A methionine on a helix of the archaeal large ribosomal subunit protein uL13 lay at the heart of the target site, ringed by hydrophobic side chains from a 68-residue minibinder. All structures and outcomes here were computed, and none was confirmed by experiment.

Target: MIVVDAADMIVGRLATYIAKQALLGNEVRVINSEKAIMAGKKENTYKDYLERMHKGTHAKGPFIQRRPERILRRVVRGMLPFATTRGREAYKRVLCYVGVPEEFKNEKPVKLESKTKAELPNLRYTTLKEISKKIGARVE

Starting binder: EEPYSPEELERFDRAVALLRERVRRKLREEYGIDPSEDDVDYYFDIFIDEYQGRFFRLWEHGEDDFDD

Here is the predicted structure of the unmutated complex.
């Protein structure tokens, strides 16, 4: 079992790691999912997410995830061959949490050596918590 | 089912790189911008969620069908 700390990590790079571990057969537990980030100006990120919610895409609402841990897990799903049994089993190995669940408080989480918010200029990033709040999810 | 082999994961890594390159191409050709790595990171996240299933074809079969 691998516990991954999502705080300050760029979502797509984080999801690549998570998906790869799940494909290897590892159980992955992601903590602090709401603190994962997307690069770029917040206003652009909010606009894109709000437009996606109104569009009724291929996965019509309620398939648009509003809770931060579900947003992250959905990105991981997109990197897995979900239409196959192997892909669905890999997806089942990934669970994402808001904050740090009691059962993982004594775990030493993996922190990726990938690009983080510290490398982004002028705070040009948006957390999944901020996105979730903007698109109308109740974040408790 | 069995975990994916290291060879299958090499195809996964190649698929990630190809998707990032497709993002760059789309930004140049459709949006008319010269993408930074931050632009690629951002749109990678957006496109992977929007194009669910197509990434699978790329890394499982080695075929790029994101152009549809």
């Amino acid at each position: 079992m691998i516990v991954v700390d999502a705080a300050d990590m760029i979502v797509g790079r984080l999801a690549t790691y998570i998906a790869k571990q799940a494909l290897l057969g590892n159980e992955v537990r992601v903590i602090n999912s709401e603190k994962a980030i997307m690069a770029g100006k917040k206003e652009n990120t909010y606009k894109d997410y709000l437009e996606r919610m109104h569009k009724g895409t291929h996965a019509k609402g309620p398939f648009i995830q509003r809770r931060p841990e579900r947003i992250l897990r959905r990105v991981v799903r997109g990197m897995l061959p979900f239409a196959t049994t192997r892909g669905r089993e890999a997806y089942k190995r990934v669970l994402c949490y808001v904050g740090v669940p009691e059962e993982f408080k004594n775990e030493k989480p993996v922190k990726l050596e990938s690009k983080t918010k510290a490398e982004l200029p002028n705070l040009r990033y948006t957390t999944l918590k901020e996105i979730s709040k903007k698109i109308g999810a109740r974040v408790e | 089912e069995e975990p994916y082999s290291p060879e299958e994961l090499e195809r996964f890594d190649r698929a990630v790189a190809l998707l990032r390159e497709r993002v760059r191409r789309k930004l140049r050709e459709e949006y008319g911008i010269d993408p930074s790595e931050d632009d690629v990171d951002y749109y990678f996240d957006i496109f992977i969620d929007e194009y669910q299933g197509r990434f699978f074809r790329l890394w499982e079969h080695g075929e790029d069908d994101f152009d549809d």

Residues belong to the binder unless marked as the target's.

## Trial 1

The model said Y42L, I46Y, I48L and Q52R together strengthened the interface, and they were carried forward. All lay in the second helix, and the pose shifted. Y42 had hydrogen-bonded to target D48, whereas leucine settled among target I10, A39, L123 and Y125, plausibly a better home for a nonpolar side chain. Position 46 moved from target Y49 to target R52, L48 stayed against target M79, and binder R52 hydrogen-bonded to the backbone of target G78. No single substitution could be credited.

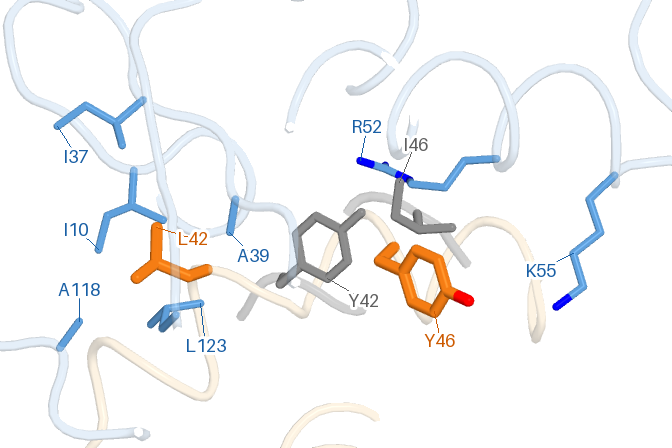
Y42L and I46Y near target I10, A39, R52 and L123, with old side chains gray, new ones orange and target residues blue. The close-ups each come from a single predicted structure, whose polar contacts are dashed; some don't hold up in repeat predictions, and the text doesn't count them.

## Trial 2

D45P with G53R strengthened predicted binding, and both were kept. In the second helix, D45 had formed a salt bridge with target R52. Proline instead nestled against target V11, G12, M38 and V75, a nonpolar patch that probably suited its compact ring. L42 also gained a backbone hydrogen bond with target A39, while R53 made no lasting contact.

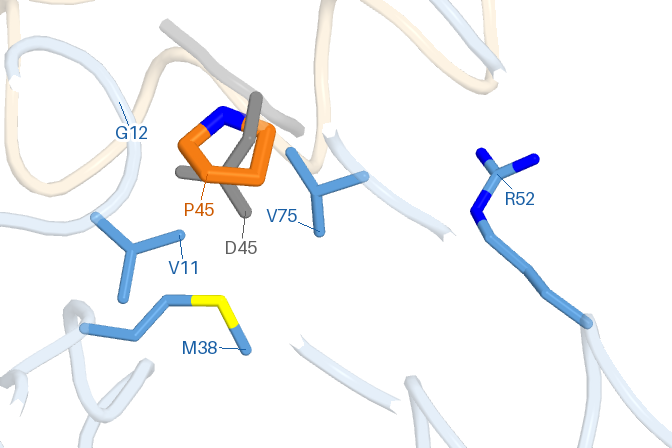
D45P beside target V11, G12, M38, R52 and V75.

## Trial 3

By the model's reckoning, the P3V, D13E, E50R and W59F variant was a stronger binder than the running best, which it replaced. V3, in the opening loop, reached target L24 and G25. The longer E13 kept the salt bridge to target K20 and added packing against it. F59 covered target L23 and P81 as tryptophan had, and R50 gave up a salt bridge to target R52. The added packing may have outweighed that loss.

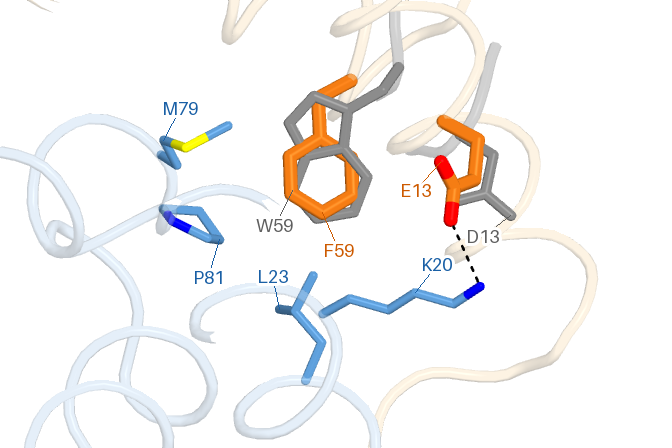
W59F and D13E with target K20, L23, M79 and P81.

## Trial 4

With E30H, E37Y, D41E and F44Q, the binder was predicted to hold the target far less firmly, and the set was dropped. The pose moved: position 41 lost its salt bridge to target R13, and polar Q44 left target G12 and M79, where the phenyl ring had rested. Y37 found target P121 and N122, and H30 removed a like-charge pairing with target E43, but these apparently could not compensate.

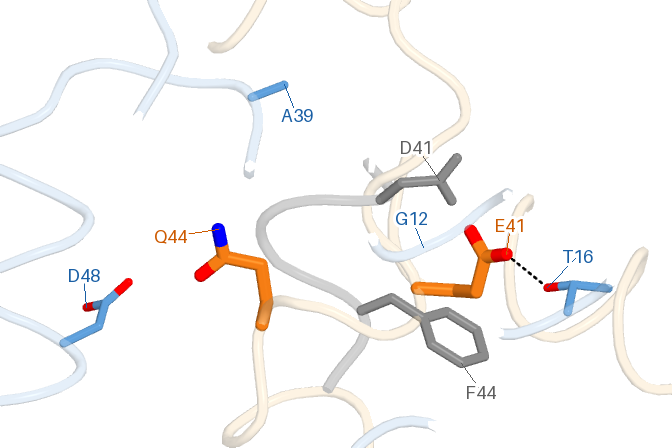
D41E and F44Q near target G12, T16, A39 and D48, with the old binder laid onto the new pose.

## Trial 5

Following E30R and E37P, the modelled complex showed essentially unchanged binding, so the running best stood. R30 ended the like-charge pairing with target E43, and P37, early in the second helix, made a backbone hydrogen bond to target R13. Though favorable in appearance, these changes brought no net gain.

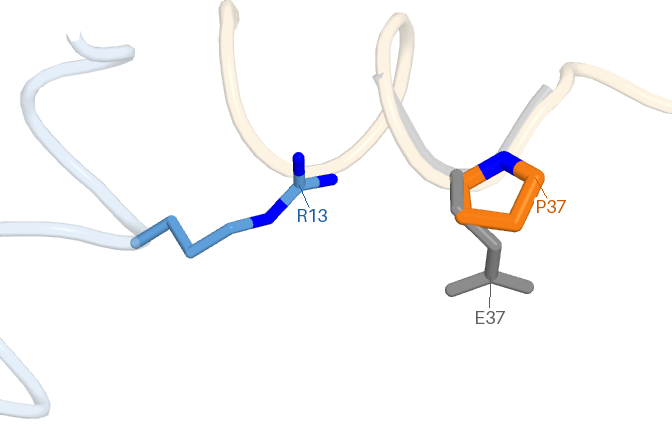
E37P beside target R13.

## Trial 6

The model said F12D with L42F greatly weakened the interface, and neither was kept. No reliable pose emerged. F12, in the first helix, had lain among target T16, A19, K20, L23 and M79, where burying a carboxylate would probably be costly. Phenylalanine may also have fitted the L42 pocket poorly, but the effects could not be separated.

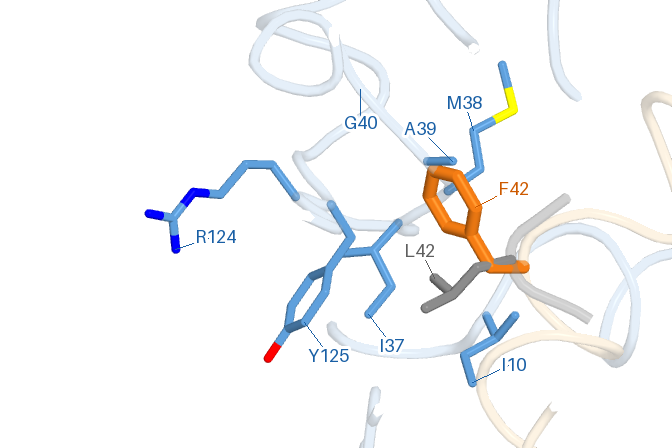
L42F among target I10, I37, M38, A39 and Y125, with the variant laid onto the earlier pose.

## Trial 7

E1G with D49W strengthened computed binding, and the variant became the running best. D49, in the second helix, had no stable partner, whereas the large indole reached target M53 and G56. Position 1 only grazed the target before and after, so the new packing seemed the likelier cause.

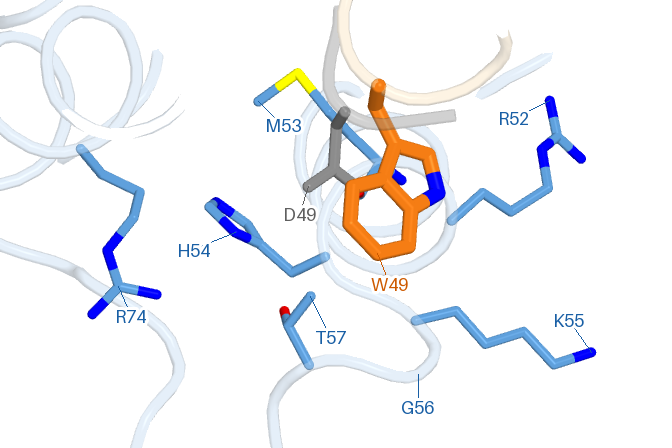
D49W near target R52, M53, G56 and R74.

## Trial 8

By the model's reckoning, the E2D, F12L, L42V and P45N variant was a much weaker binder than the running best, and it was discarded. It could not be placed with confidence. Smaller side chains at 12 and 42 may have underfilled their pockets, while asparagine brought a polar amide where proline had met target M38 and V75.

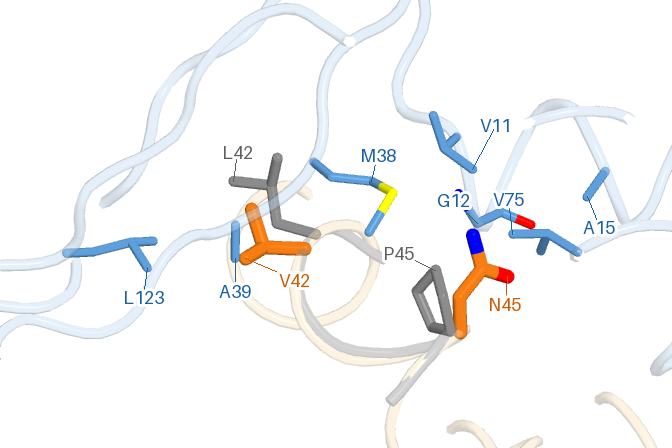
L42V and P45N near target G12, M38, A39 and V75, with the variant laid onto the earlier pose.

## Trial 9

With F47Y and E60L, the modelled binder held the target about as firmly, and neither was adopted. Both lay in the second helix. Position 47 stayed out of the interface, and leucine leaned on target P81 as glutamate had, suggesting that this contact needed no charge.

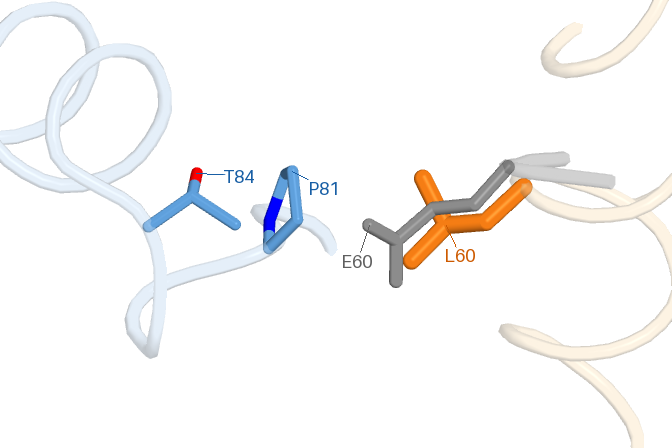
E60L with target P81 and T84.

## Trial 10

Following V3F, S36K, F44Q and L48N, the complex showed severely impaired predicted binding, and the set was rejected. In a shifted pose, the amides at 44 and 48 abandoned target M79, which had been covered by hydrophobic side chains. K36 lost serine's hydrogen bond to the backbone of target K117 and approached the like-charged target K115. F3 lay against target G25 and R93 instead of L24. Any of these could have contributed.

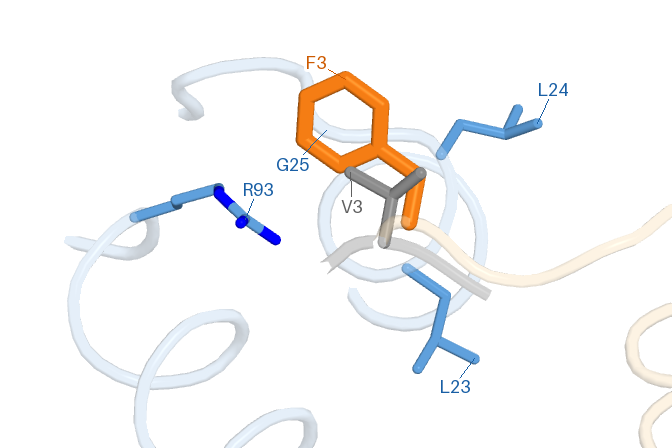
V3F near target L23, L24, G25 and R93.

## Trial 11

The model said R28I and I33R left the interface about as strong, so the running best remained. Position 28 had no regular target partner in either form. In the loop between the helices, R33 preserved packing on target L120 and added P121, presumably through its aliphatic stem.

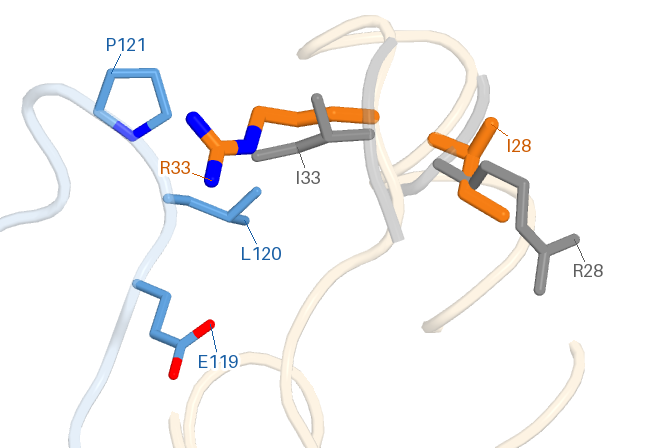
I33R and R28I with target E119, L120 and P121.

## Trial 12

E8D with S36A sharply weakened predicted binding, and both were dropped. D8 retained the salt bridge to target R86. Alanine, lacking a hydroxyl, lost the hydrogen bond to the backbone of target K117 and the contact with target E119. That pointed toward the loop serine, although V3 also lost its backbone hydrogen bond to target R86, so E8D could not be cleared.

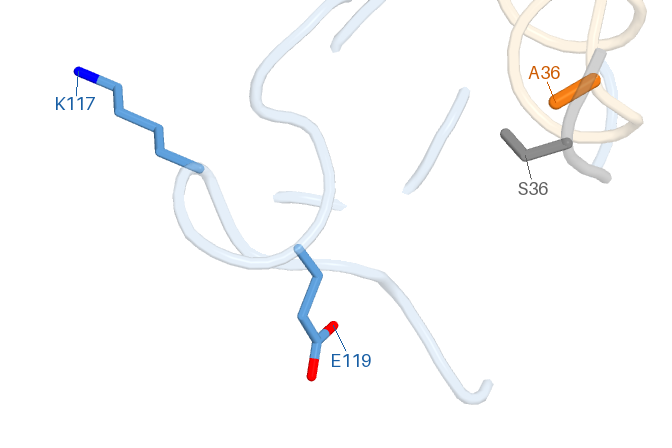
S36A beside target K117 and E119.

## Trial 13

By the model's reckoning, the V40I and D65G variant was about as good a binder as the running best, which stayed. Neither position, one in the second helix and one in the tail, engaged the target steadily before or after.

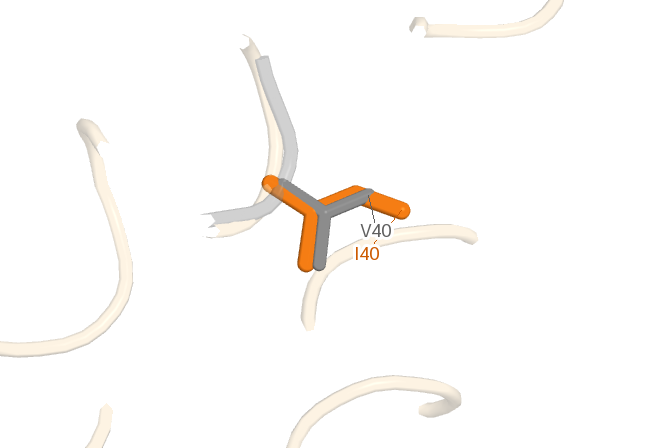
V40I, with no target residue close enough to draw.

## Trial 14

With G1S and Y31L, the binder was expected to hold the target roughly as firmly, and the pair was not retained. Position 1 remained peripheral. L31, in the first helix, lost tyrosine's packing on target L120 and P121, and L27 and P35 also parted from target L120. Those contacts therefore appeared dispensable.

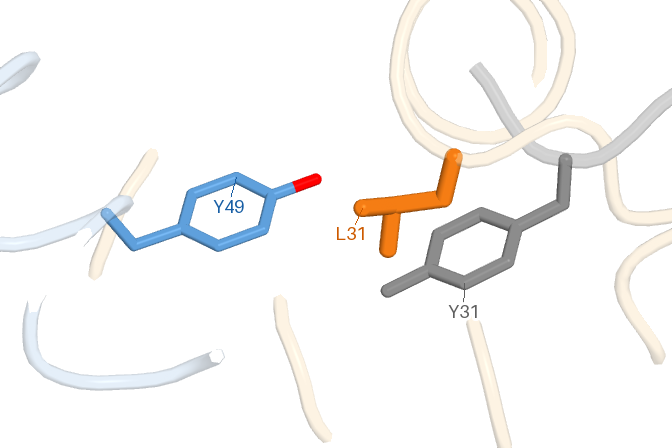
Y31L with target Y49, the old binder laid onto the new pose.

## Trial 15

Following F12L, F44Y, F59E and E60Q, computed binding was heavily impaired, and the running best stood. The variant had no dependable pose. The replaced phenylalanines had covered the nonpolar surface around target L23, M79 and P81, which a smaller side chain, an added hydroxyl or a charge might each have suited less well.

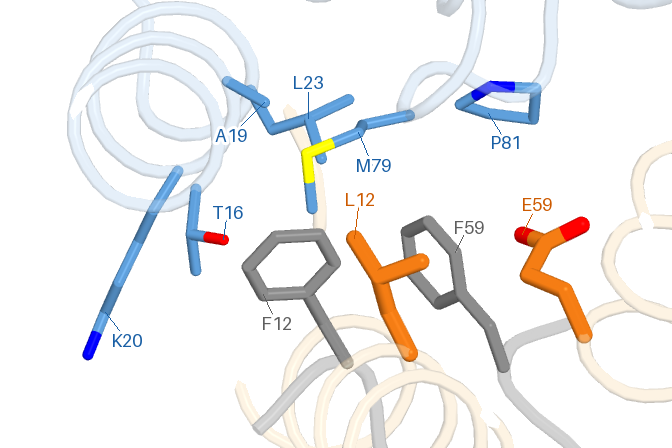
F12L and F59E with target A19, K20, L23, M79 and P81.

## Trial 16

The model said Y4Q, F12V, L27W and P45D greatly weakened the interface, and none was kept. With no trustworthy pose, only the old contacts offered clues. Rings that had rested on target L23 vanished from positions 4 and 12, position 27 grew bulkier beside target L120, and a charge returned near target M38 and V75. Earlier designs had docked with D45, so it was unlikely to be the whole explanation.

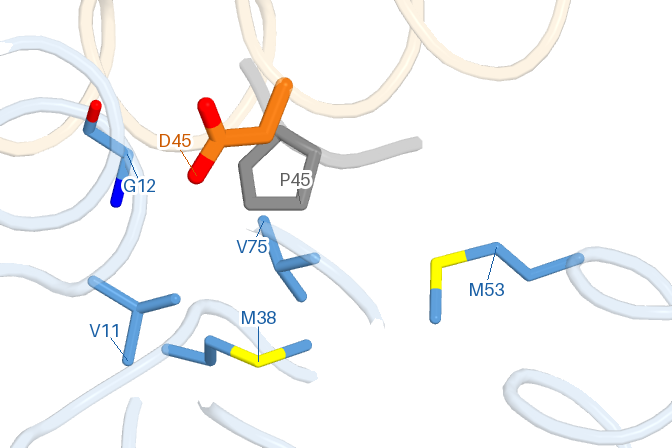
P45D near target V11, G12, M38 and V75, with the variant laid onto the earlier pose.

## The final design

The best design came from trial 7 and included the substitutions of trials 1, 2 and 3. Its predicted binding was far better than that of the start, with a confidently modelled interface.

Final binder: GEVYSPEELERFERAVALLRERVRRKLREEYGIDPSEDDVDLYFPYFLWRYRRRFFRLFEHGEDDFDD

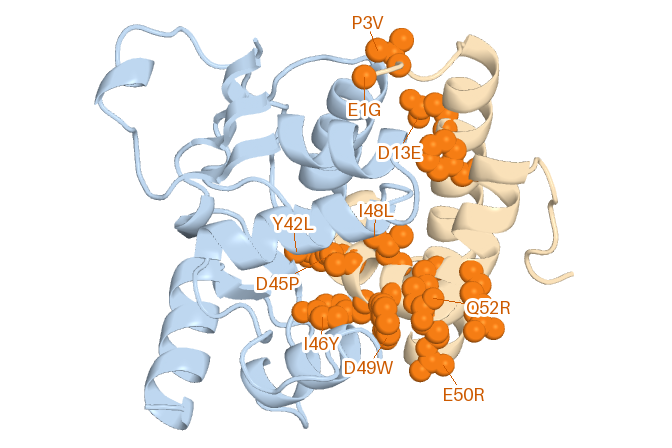
The final complex, with the target pale blue, the binder pale orange and side chains that differ from the start as orange spheres.

The predictions favored hydrophobic cover for target L23, M79 and P81, supplied by aromatic rings at binder positions 4, 12, 44, 55, 56 and 59 and leucine at 48. They also favored leucine at 42 and proline at 45 around target M38, and tryptophan at 49 against target M53. Polar contacts framed this core, with acids at 8, 13 and 41 facing target R86, K20 and R13 respectively, and serine at 36 bonding to the backbone of target K117.

Positions 28, 31, 33, 40, 47, 60 and 65 tolerated the changes tried. The predictions disfavored variants that shrank or charged F12, made 44, 45, 48 or 59 more polar, exchanged L42 for phenylalanine or valine, or removed the S36 hydroxyl. Because substitutions always came in groups, each of these preferences remained an inference.